Tuning a minibinder against the lipoprotein Blc

The target was the outer membrane lipoprotein Blc from Alysiella, possibly just one domain of it: MKIPKNTLLSCLLSLMIAPSFAQTPTASAPQKPQSVQSVEKIDVARYMGTWHEIARLPLIYQEKCLGDVQAHYTLQADNTVQIINSCRQANGDVAQSVGKAWLQNQGGSQLKVSFLPKILRWLPIGRGDYWILRLDADYQTVLIGTPNRQYLWVLSRSPKLDERVLQDYLQTAREQGFDLCQLIVNP

The starting design was a 67-residue minibinder: MKFLVDFDPPAGNAIAAAKPYDSPEEVREAALEYFADYLDEKTRKRIVELFEDAIEKGDYDKFDLED

This is the structural model for those sequences.
């Protein structure tokens, strides 16, 4: 998996100046926010559809995906979101997982997600956070993270993203206090 | 036919975390074990009742199935 050069340089012990949030604060350095900040509002209907994963922080579970990592979001009549995540496996088969998301704020930018089967989905436990941290005006690129900063994704409507756009979104993540040392960028 | 479950997705895009189970009974037991510290007795009984009903009726559209 390719890692952007400035991300790799940030992880090296060498002569690199750490991003502003990775250093001991000084009187002249900007301080990272105490908490992760989502965008104020999105158009939820416009956000639906297919998103391709461009980059992520590592996941705890065993990865079986070789590529074509994507999510498809469909707004339901009850104002919840159906999630269909998919990827291509080593044997050429497509792995798929079906989940549900619930809006947590009026702006539609903070969601809870469950991949429990329908028979268990009513449980208030086993849900993850999905916070939209940045979304461009054309709804082509999105930065998603968790409020505990454990997980992060960059998604795009296209399976490939301009490197300059990617680095700009990753800088937003660093400003939000995320540690990108272990970032995985999909080919 | 397998029954796919992901009990602890980190944030919605964790496709590879779904584990296949051979039966709805195995899903039930896995759920009860995974959530044991969070379930009161009323909720545990409700889970058992829902699974027993779905299994008796063959109502598998309440599960996520691997093709």
């Amino acid at each position: 998996m390719k890692i952007p050069k400035n991300t790799l340089l940030s992880c090296l012990l060498s002569l690199m100046i750490a991003p502003s949030f990775a250093q001991t604060p000084t009187a002249s350095a900007p301080q990272k926010p105490q908490s992760v900040q989502s965008v104020e509002k999105i158009d939820v209907a416009r956000y639906m559809g297919t998103w391709h994963e461009i980059a992520r922080l590592p996941l705890i579970y065993q990865e079986k995906c070789l590529g074509d990592v994507q999510a498809h979001y469909t707004l339901q009549a009850d104002n919840t979101v159906q999630i269909i995540n998919s990827c291509r496996q080593a044997n050429g088969d497509v792995a798929q997982s079906v989940g549900k998301a619930w809006l947590q704020n009026q702006g539609g930018s903070q969601l809870k997600v469950s991949f429990l089967p329908k028979i268990l989905r009513w449980l208030p436990i086993g849900r993850g956070d999905y916070w939209i941290l940045r979304l461009d005006a054309d709804y082509q690129t999105v930065l998603i993270g968790t409020p505990n900063r454990q997980y992060l994704w960059v998604l795009s409507r296209s399976p490939k993203l301009d490197e300059r756009v990617l680095q700009d979104y990753l800088q937003t993540a660093r400003e939000q206090g995320f540690d990108l040392c272990q970032l995985i960028v999909n080919p | 036919m397998k029954f796919l479950v992901d009990f602890d997705p980190p944030a919605g895009n964790a496709i590879a975390a779904a584990k296949p189970y051979d039966s709805p009974e195995e899903v039930r037991e896995a759920a009860l074990e995974y959530f044991a510290d969070y379930l009161d007795e009323k909720t545990r009984k409700r889970i058992v009742e829902l699974f027993e009903d779905a299994i008796e009726k063959g109502d598998y559209d309440k599960f996520d199935l691997e093709d």

The site had two parts. A target loop running from Phe115 to Arg127, rich in hydrophobic side chains, met the binder's two helices and the stretch around its Lys62. Nearby, a long binder loop lay across the target's Leu59, Tyr61 and Trp153 and the strands carrying Asn85 and Gln96.

All structures and outcomes here are computer predictions, and none was measured. Each variant was compared with the parent sequence, meaning the best design up to that point. Changes were always in the binder, and the residues they touched were the target's.

The first variant put glutamate in place of Leu50, which had rested on the target's Ile119 and Trp122, and serine in place of Asp64, which had grazed the region around Pro117. With these changes, the complex was predicted to form about as readily, and the parent stayed. Glu50 touched only Ile119, while Ser64 made a backbone hydrogen bond to the target's Lys118, which also gained a salt bridge from the binder's Asp61. Polar gains may have offset the lost packing.

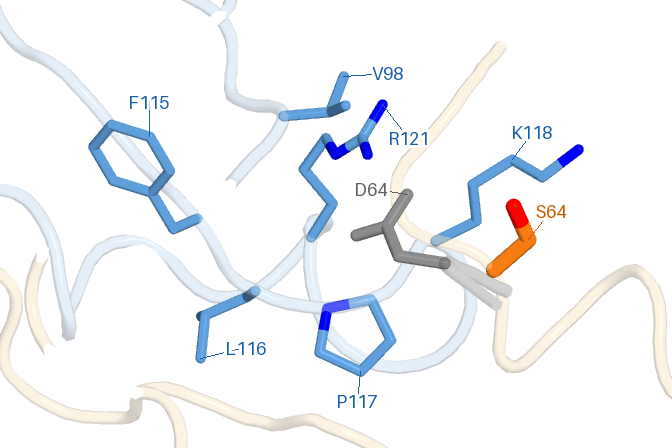
Serine in place of Asp64 near Pro117 and Lys118, with the old side chain gray, the new one orange and target residues blue. Only one of the repeated predictions is pictured each time, with dashes for its possible hydrogen bonds; a bond that most other predictions lack is treated as absent in the text.

Next came leucine in place of Phe7, which had packed against the target's Leu116, and proline in place of Ile15, which had covered a patch including Asn85, Cys87 and Gln96. Per the model, the pair probably impaired recognition severely. No reliable binding geometry emerged, so the cause was unclear, though both changes shrank hydrophobic side chains.

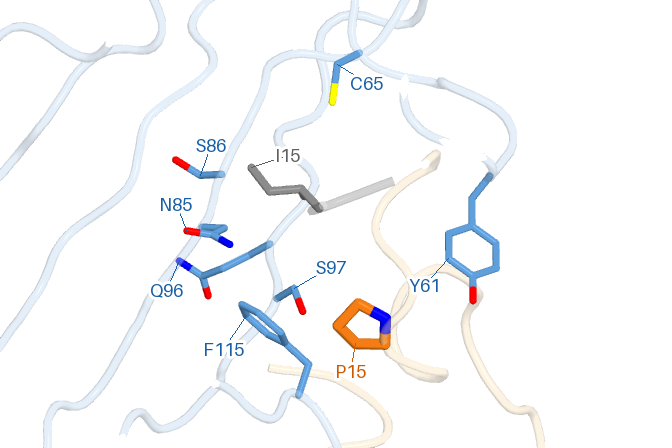
Proline in place of Ile15, overlaid on the parent's pose near the target's Asn85, Ser86 and Gln96.

Another variant had methionine in place of Phe7, aspartate in place of Asn13 and asparagine in place of Ala16. On the target, these had touched Leu116, Trp153 and Lys64 respectively, with Asn13 also hydrogen bonding to Tyr73. This binder was predicted to engage less tightly than the parent, and its placement was uncertain. Aspartate cannot donate hydrogen bonds as asparagine does, one possible cost among several.

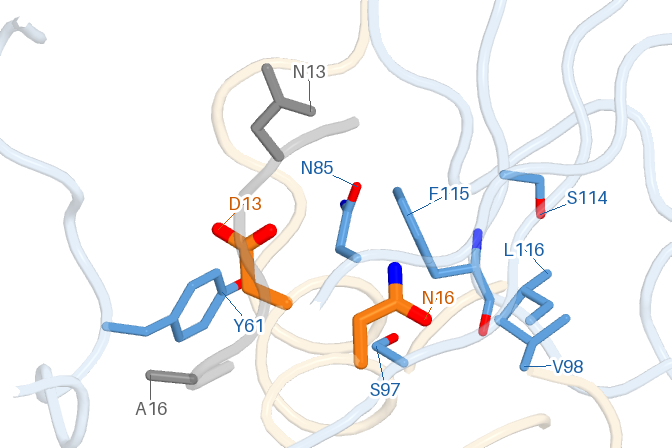
Aspartate in place of Asn13 and asparagine in place of Ala16, overlaid on the parent's pose near the target's Tyr61, Asn85 and Phe115.

Valine in place of Phe51, which had lain against the target's Ile119 and Leu120, was paired with tyrosine in place of the lightly touching Asp64. This variant was expected to show much weaker binding. The model could not place it convincingly, but valine may have been too short to fill the ring's space.

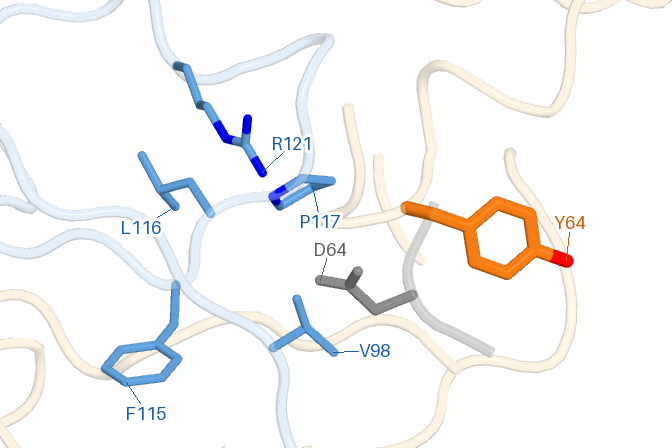
Tyrosine in place of Asp64, near the target's Phe115, Leu116 and Pro117.

Both helices were then altered, with leucine in place of Tyr34, which had no lasting target contact, and phenylalanine in place of Leu50, beside the target's Ile119 and Trp122. Upon these changes, the modelled complex formed far less readily, with no dependable pose. A ring at position 50 might have crowded the target's loop, or Tyr34 might have supported the binder's fold.

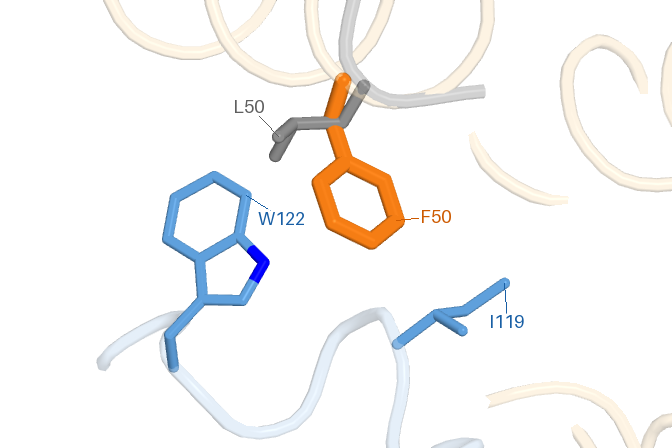
Phenylalanine in place of Leu50, beside the target's Ile119 and Trp122.

Proline in place of Ile15, on the patch around the target's Cys87, returned with serine in place of Leu65, which had no consistent contact. According to the model, recognition probably suffered badly, and the docking was unresolved. Proline restricts the backbone and removes a hydrogen bond donor, but its share of the loss was unknown.

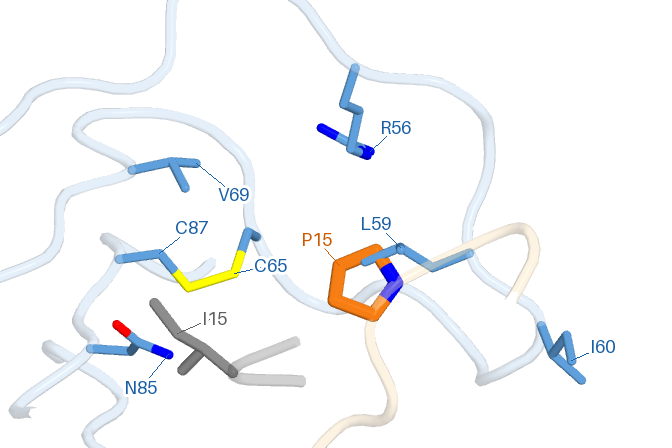
Proline in place of Ile15, overlaid on the parent's pose near the target's Cys65, Asn85 and Cys87.

The next binder bore proline in place of Ala17, which had touched the target's Tyr61, and serine in place of Asp64, near its Pro117. It was predicted to engage less tightly than the parent. Ser64 again bonded to the backbone of the target's Lys118, but Pro17 only brushed Ser97, and the binder's Ala31 came off Leu120. The lost packing perhaps outweighed the added bond.

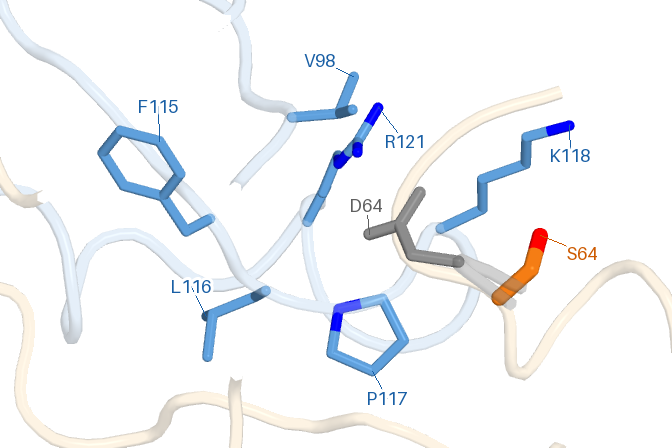
Serine in place of Asp64, near the target's Pro117, Lys118 and Arg121.

Isoleucine in place of Ala16, which had met the target's Lys64, was combined with aspartate in place of Phe63, which had leaned on its Ile119. The expectation was weaker binding than the parent's. No trustworthy structure resulted, though a charge would plausibly be a poor partner for Ile119.

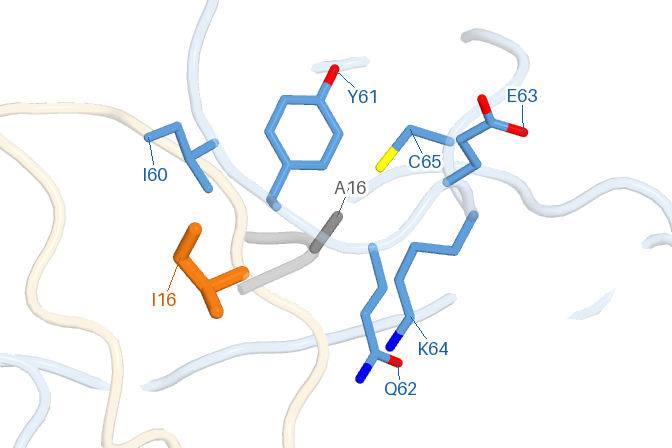
Isoleucine in place of Ala16, near the target's Tyr61, Lys64 and Cys65.

Then came isoleucine in place of Phe7, against the target's Leu116, and glutamine in place of Phe35, which had spanned Leu116, Leu123, Ile125 and Gly126. With both, the complex was predicted to form far less readily, and its geometry was uncertain. Removing two rings, one for a polar amide, may have left that greasy surface poorly covered.

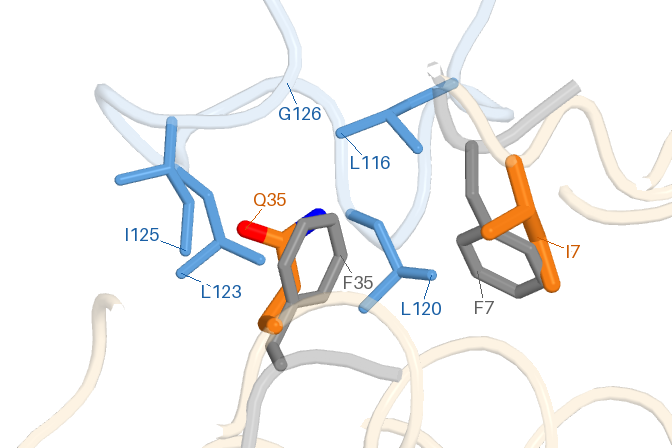
Glutamine in place of Phe35 and isoleucine in place of Phe7, overlaid on the parent's pose near the target's Leu116, Leu123 and Ile125.

A triple change put aspartate in place of Pro10, which had contacted the target's Leu59 and Tyr151, lysine in place of Arg28, which had no regular partner there, and isoleucine in place of Ala31, against Leu120. Per the model, this probably impaired recognition greatly. With no credible pose, a charge on a nonpolar patch and crowding at Leu120 were both only possibilities.

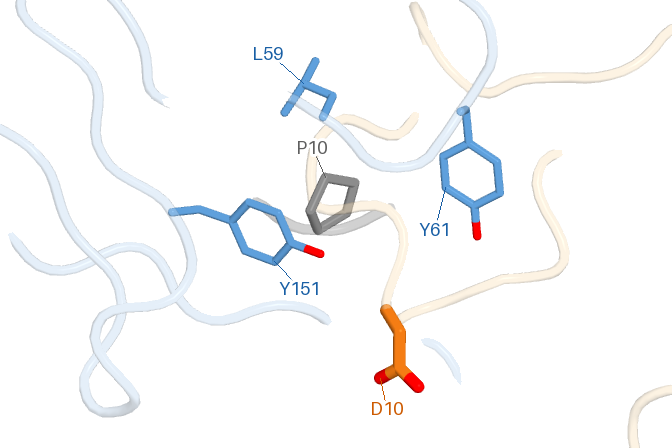
Aspartate in place of Pro10, overlaid on the parent's pose near the target's Leu59, Tyr61 and Tyr151.

The following binder had proline in place of Ala16, next to the target's Lys64, and glutamine in place of Tyr38, which had skimmed its Ile125. It was predicted to engage more tightly and became the parent sequence. Pro16 sat on the target's Ser86, Cys87, Ala95, Gln96 and Ser97, largely the patch Ile15 had covered, while Gln38 packed against Ile125. Proline may have braced the loop against these strands, although either change could have supplied the gain.

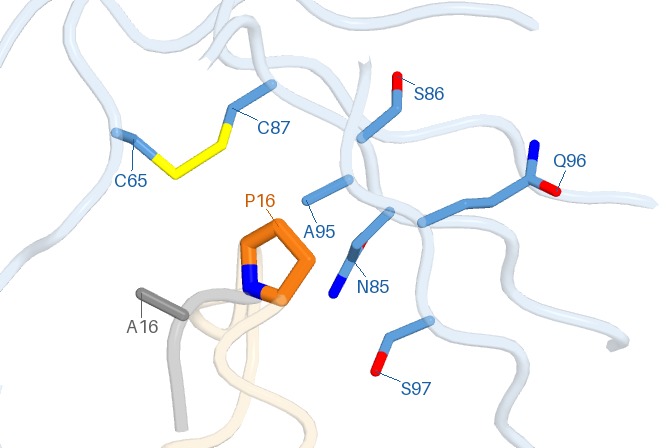
Proline in place of Ala16, by the target's Ser86, Cys87, Ala95, Gln96 and Ser97.

On this parent, arginine in place of Ala11, which lay against the target's Gly128 and Asp129, accompanied isoleucine in place of Ala31, against its Leu120. The variant was expected to bind much more weakly, and it found no convincing position. Arginine might have paired with Asp129, but one or both alanine sites perhaps lacked room.

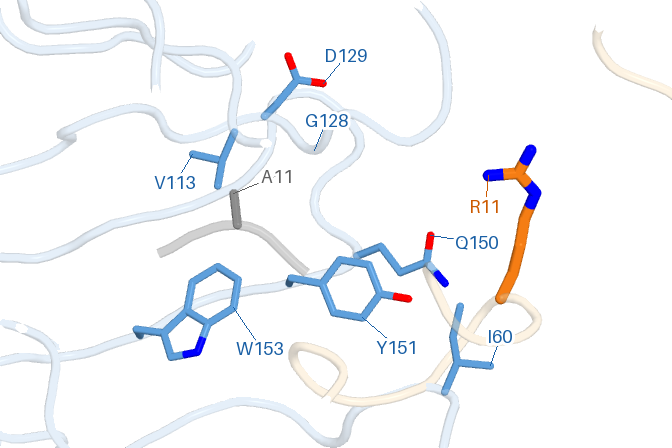
Arginine in place of Ala11, overlaid on the parent's pose near the target's Gly128, Asp129 and Trp153.

Leucine in place of Phe7, on the target's Leu116, came back with arginine in place of both Ala54 and Lys62. Ala54 had grazed the target's Ile119, while Lys62 had packed on it and made backbone bonds to Lys118 and Ile119. Upon these changes, the modelled complex formed far less readily. Leu7 hardly reached Leu116, Arg54 added little, and Arg62 packed on both partners but bonded only to Ile119. Thinner packing and the missing bond may both have mattered.

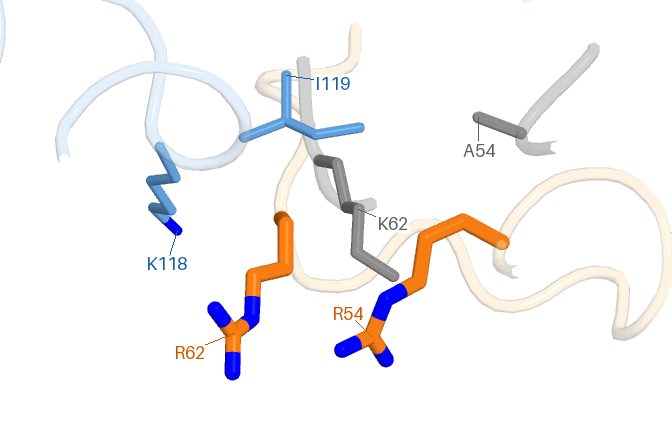
Arginine in place of Lys62 and of Ala54, near the target's Lys118 and Ile119.

Another variant carried proline in place of Ala17, now without a stable contact, leucine in place of Ala18, which had brushed the target's Ser97, and glutamate in place of Leu50, on its Trp122. Per the model, these probably enhanced recognition, and all three were carried forward. None of the new residues made a firm contact, but the binder's Pro9 moved onto the target's Gly126, and its Pro10 left Leu59 for Val113 and Phe115. The benefit was perhaps indirect, through the shape of the loop.

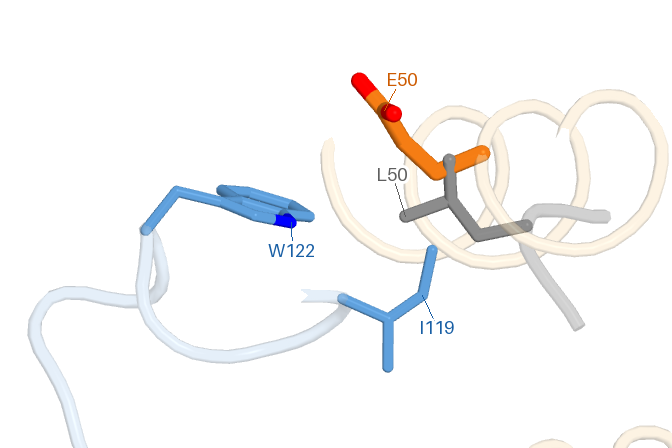
Glutamate in place of Leu50, near the target's Ile119 and Trp122.

Threonine in place of Lys19 and lysine in place of Arg44 altered two positions with no persistent target contact. This binder was predicted to engage more tightly, and it became the parent. Neither new residue settled on the target. The binder's Asn13 gained the target's Leu59 while Ile15 lost Asn85 and Ser86, shifts that did not readily explain the improvement.

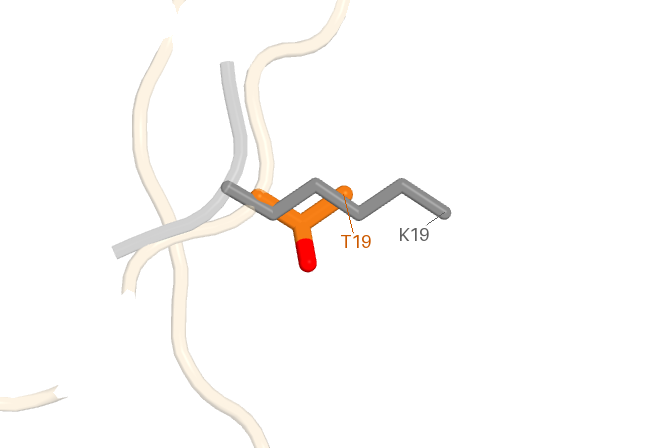
Threonine in place of Lys19, with no target residue near enough to be drawn.

Glycine in place of Asp6, which had grazed the target's Leu116, was tried with proline in place of Ile15, now on Ala95 and Gln96. The variant was expected to show weaker binding than the parent. Gly6 still touched lightly and Pro15 covered a wider patch, but the binder's Ala14 lost its backbone hydrogen bond to the target's Asn85. A run of three prolines may have held the loop in a less suitable shape.

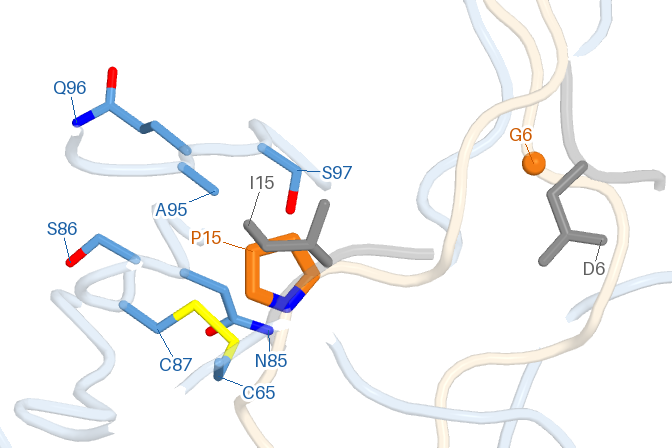
Proline in place of Ile15 and glycine in place of Asp6, with the target's Asn85, Cys87 and Gln96.

Next was serine in place of both Asp64, which now packed on the target's Pro117, and Leu65, which had no regular contact. With these changes, the complex was predicted to form far less readily. Ser65 hydrogen bonded to the backbone of the target's Phe115, but Ser64 only skimmed Pro117 and Lys118, and the binder's Ala31 left Leu120. The new bond apparently did not repay the looser packing.

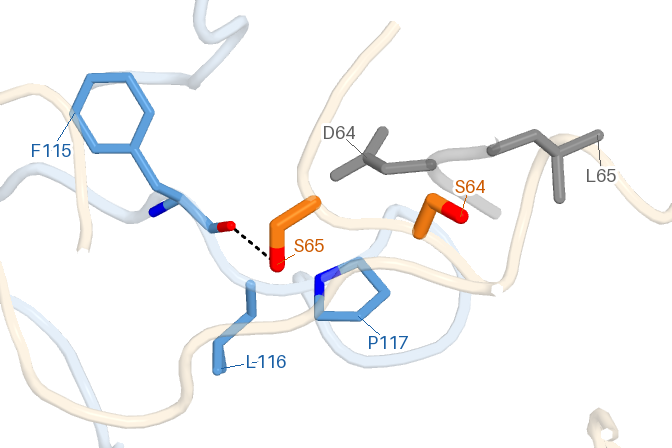
Serine in place of Leu65 and of Asp64 near the target's Phe115, Leu116 and Pro117, with the parent overlaid on the new pose.

Proline in place of Ile15, on the target's Ala95 and Gln96, was also paired with serine in place of Asp64, on its Pro117. Per the model, this probably impaired recognition severely. The binder shifted, with Pro15 spreading toward the target's Asn85, and Ser64 and Asp61 gaining polar bonds to its Lys118. The binder's Pro10, however, came away from Val113, Arg127 and Gly128, which may have cost more.

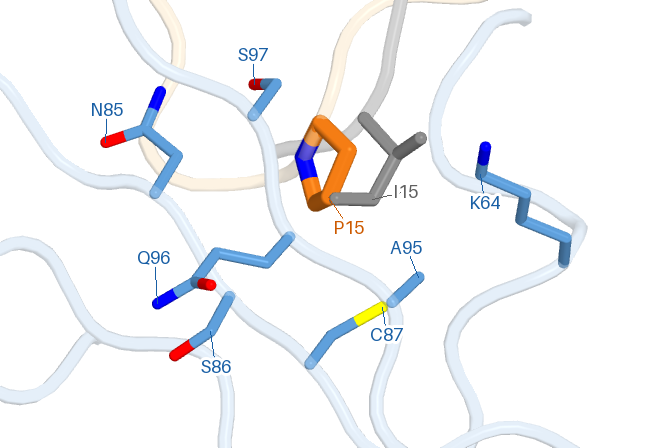
Proline in place of Ile15, near the target's Asn85, Cys87, Ala95 and Gln96.

The best design overall was the parent that had gained Thr19 and Lys44: MKFLVDFDPPAGNAIPPLTPYDSPEEVREAALEYFADQLDEKTKKRIVEEFEDAIEKGDYDKFDLED

It also carried Pro16, Pro17, Leu18, Gln38 and Glu50. It was predicted to bind far better than the starting design, and the model was confident in its interface.

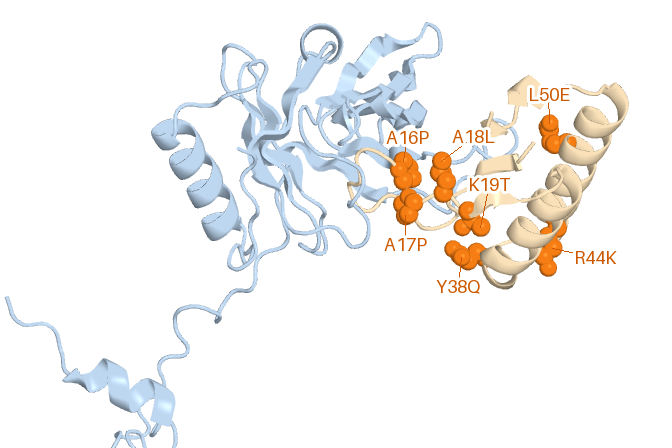
The final complex, with the target pale blue, the binder pale orange and side chains that differ from the start as orange spheres.

Since changes always came in groups, the lessons for single positions remain inferences. Against the target's loop from Ile119 to Gly126, the predictions favored hydrophobic cover from the binder's Phe35, Ile47, Phe51 and Phe63, with a small alanine at 31. Thr43 and Arg46 flanked the target's Trp122, and Lys62 paired its backbone with Lys118 and Ile119. The margins accepted polar side chains, such as Gln38 and Glu50.

In the binder's long loop, the predictions favored Pro10 against the target's Val113 and Phe115, a small Ala11, Asn13 bonded to the backbone of Tyr61, and Ala14's backbone bonded to Asn85 and Ser97. Isoleucine suited position 15, and the best design followed it with two prolines.

The predictions argued against proline at 15, replacing Phe7, enlarging Ala11 or Ala31, and putting small or polar residues in place of the other interface phenylalanines, since every variant with such a change fared worse. Extra polar bonds near the target's Lys118 never came with a predicted gain, so preserving the hydrophobic packing looked like the better priority.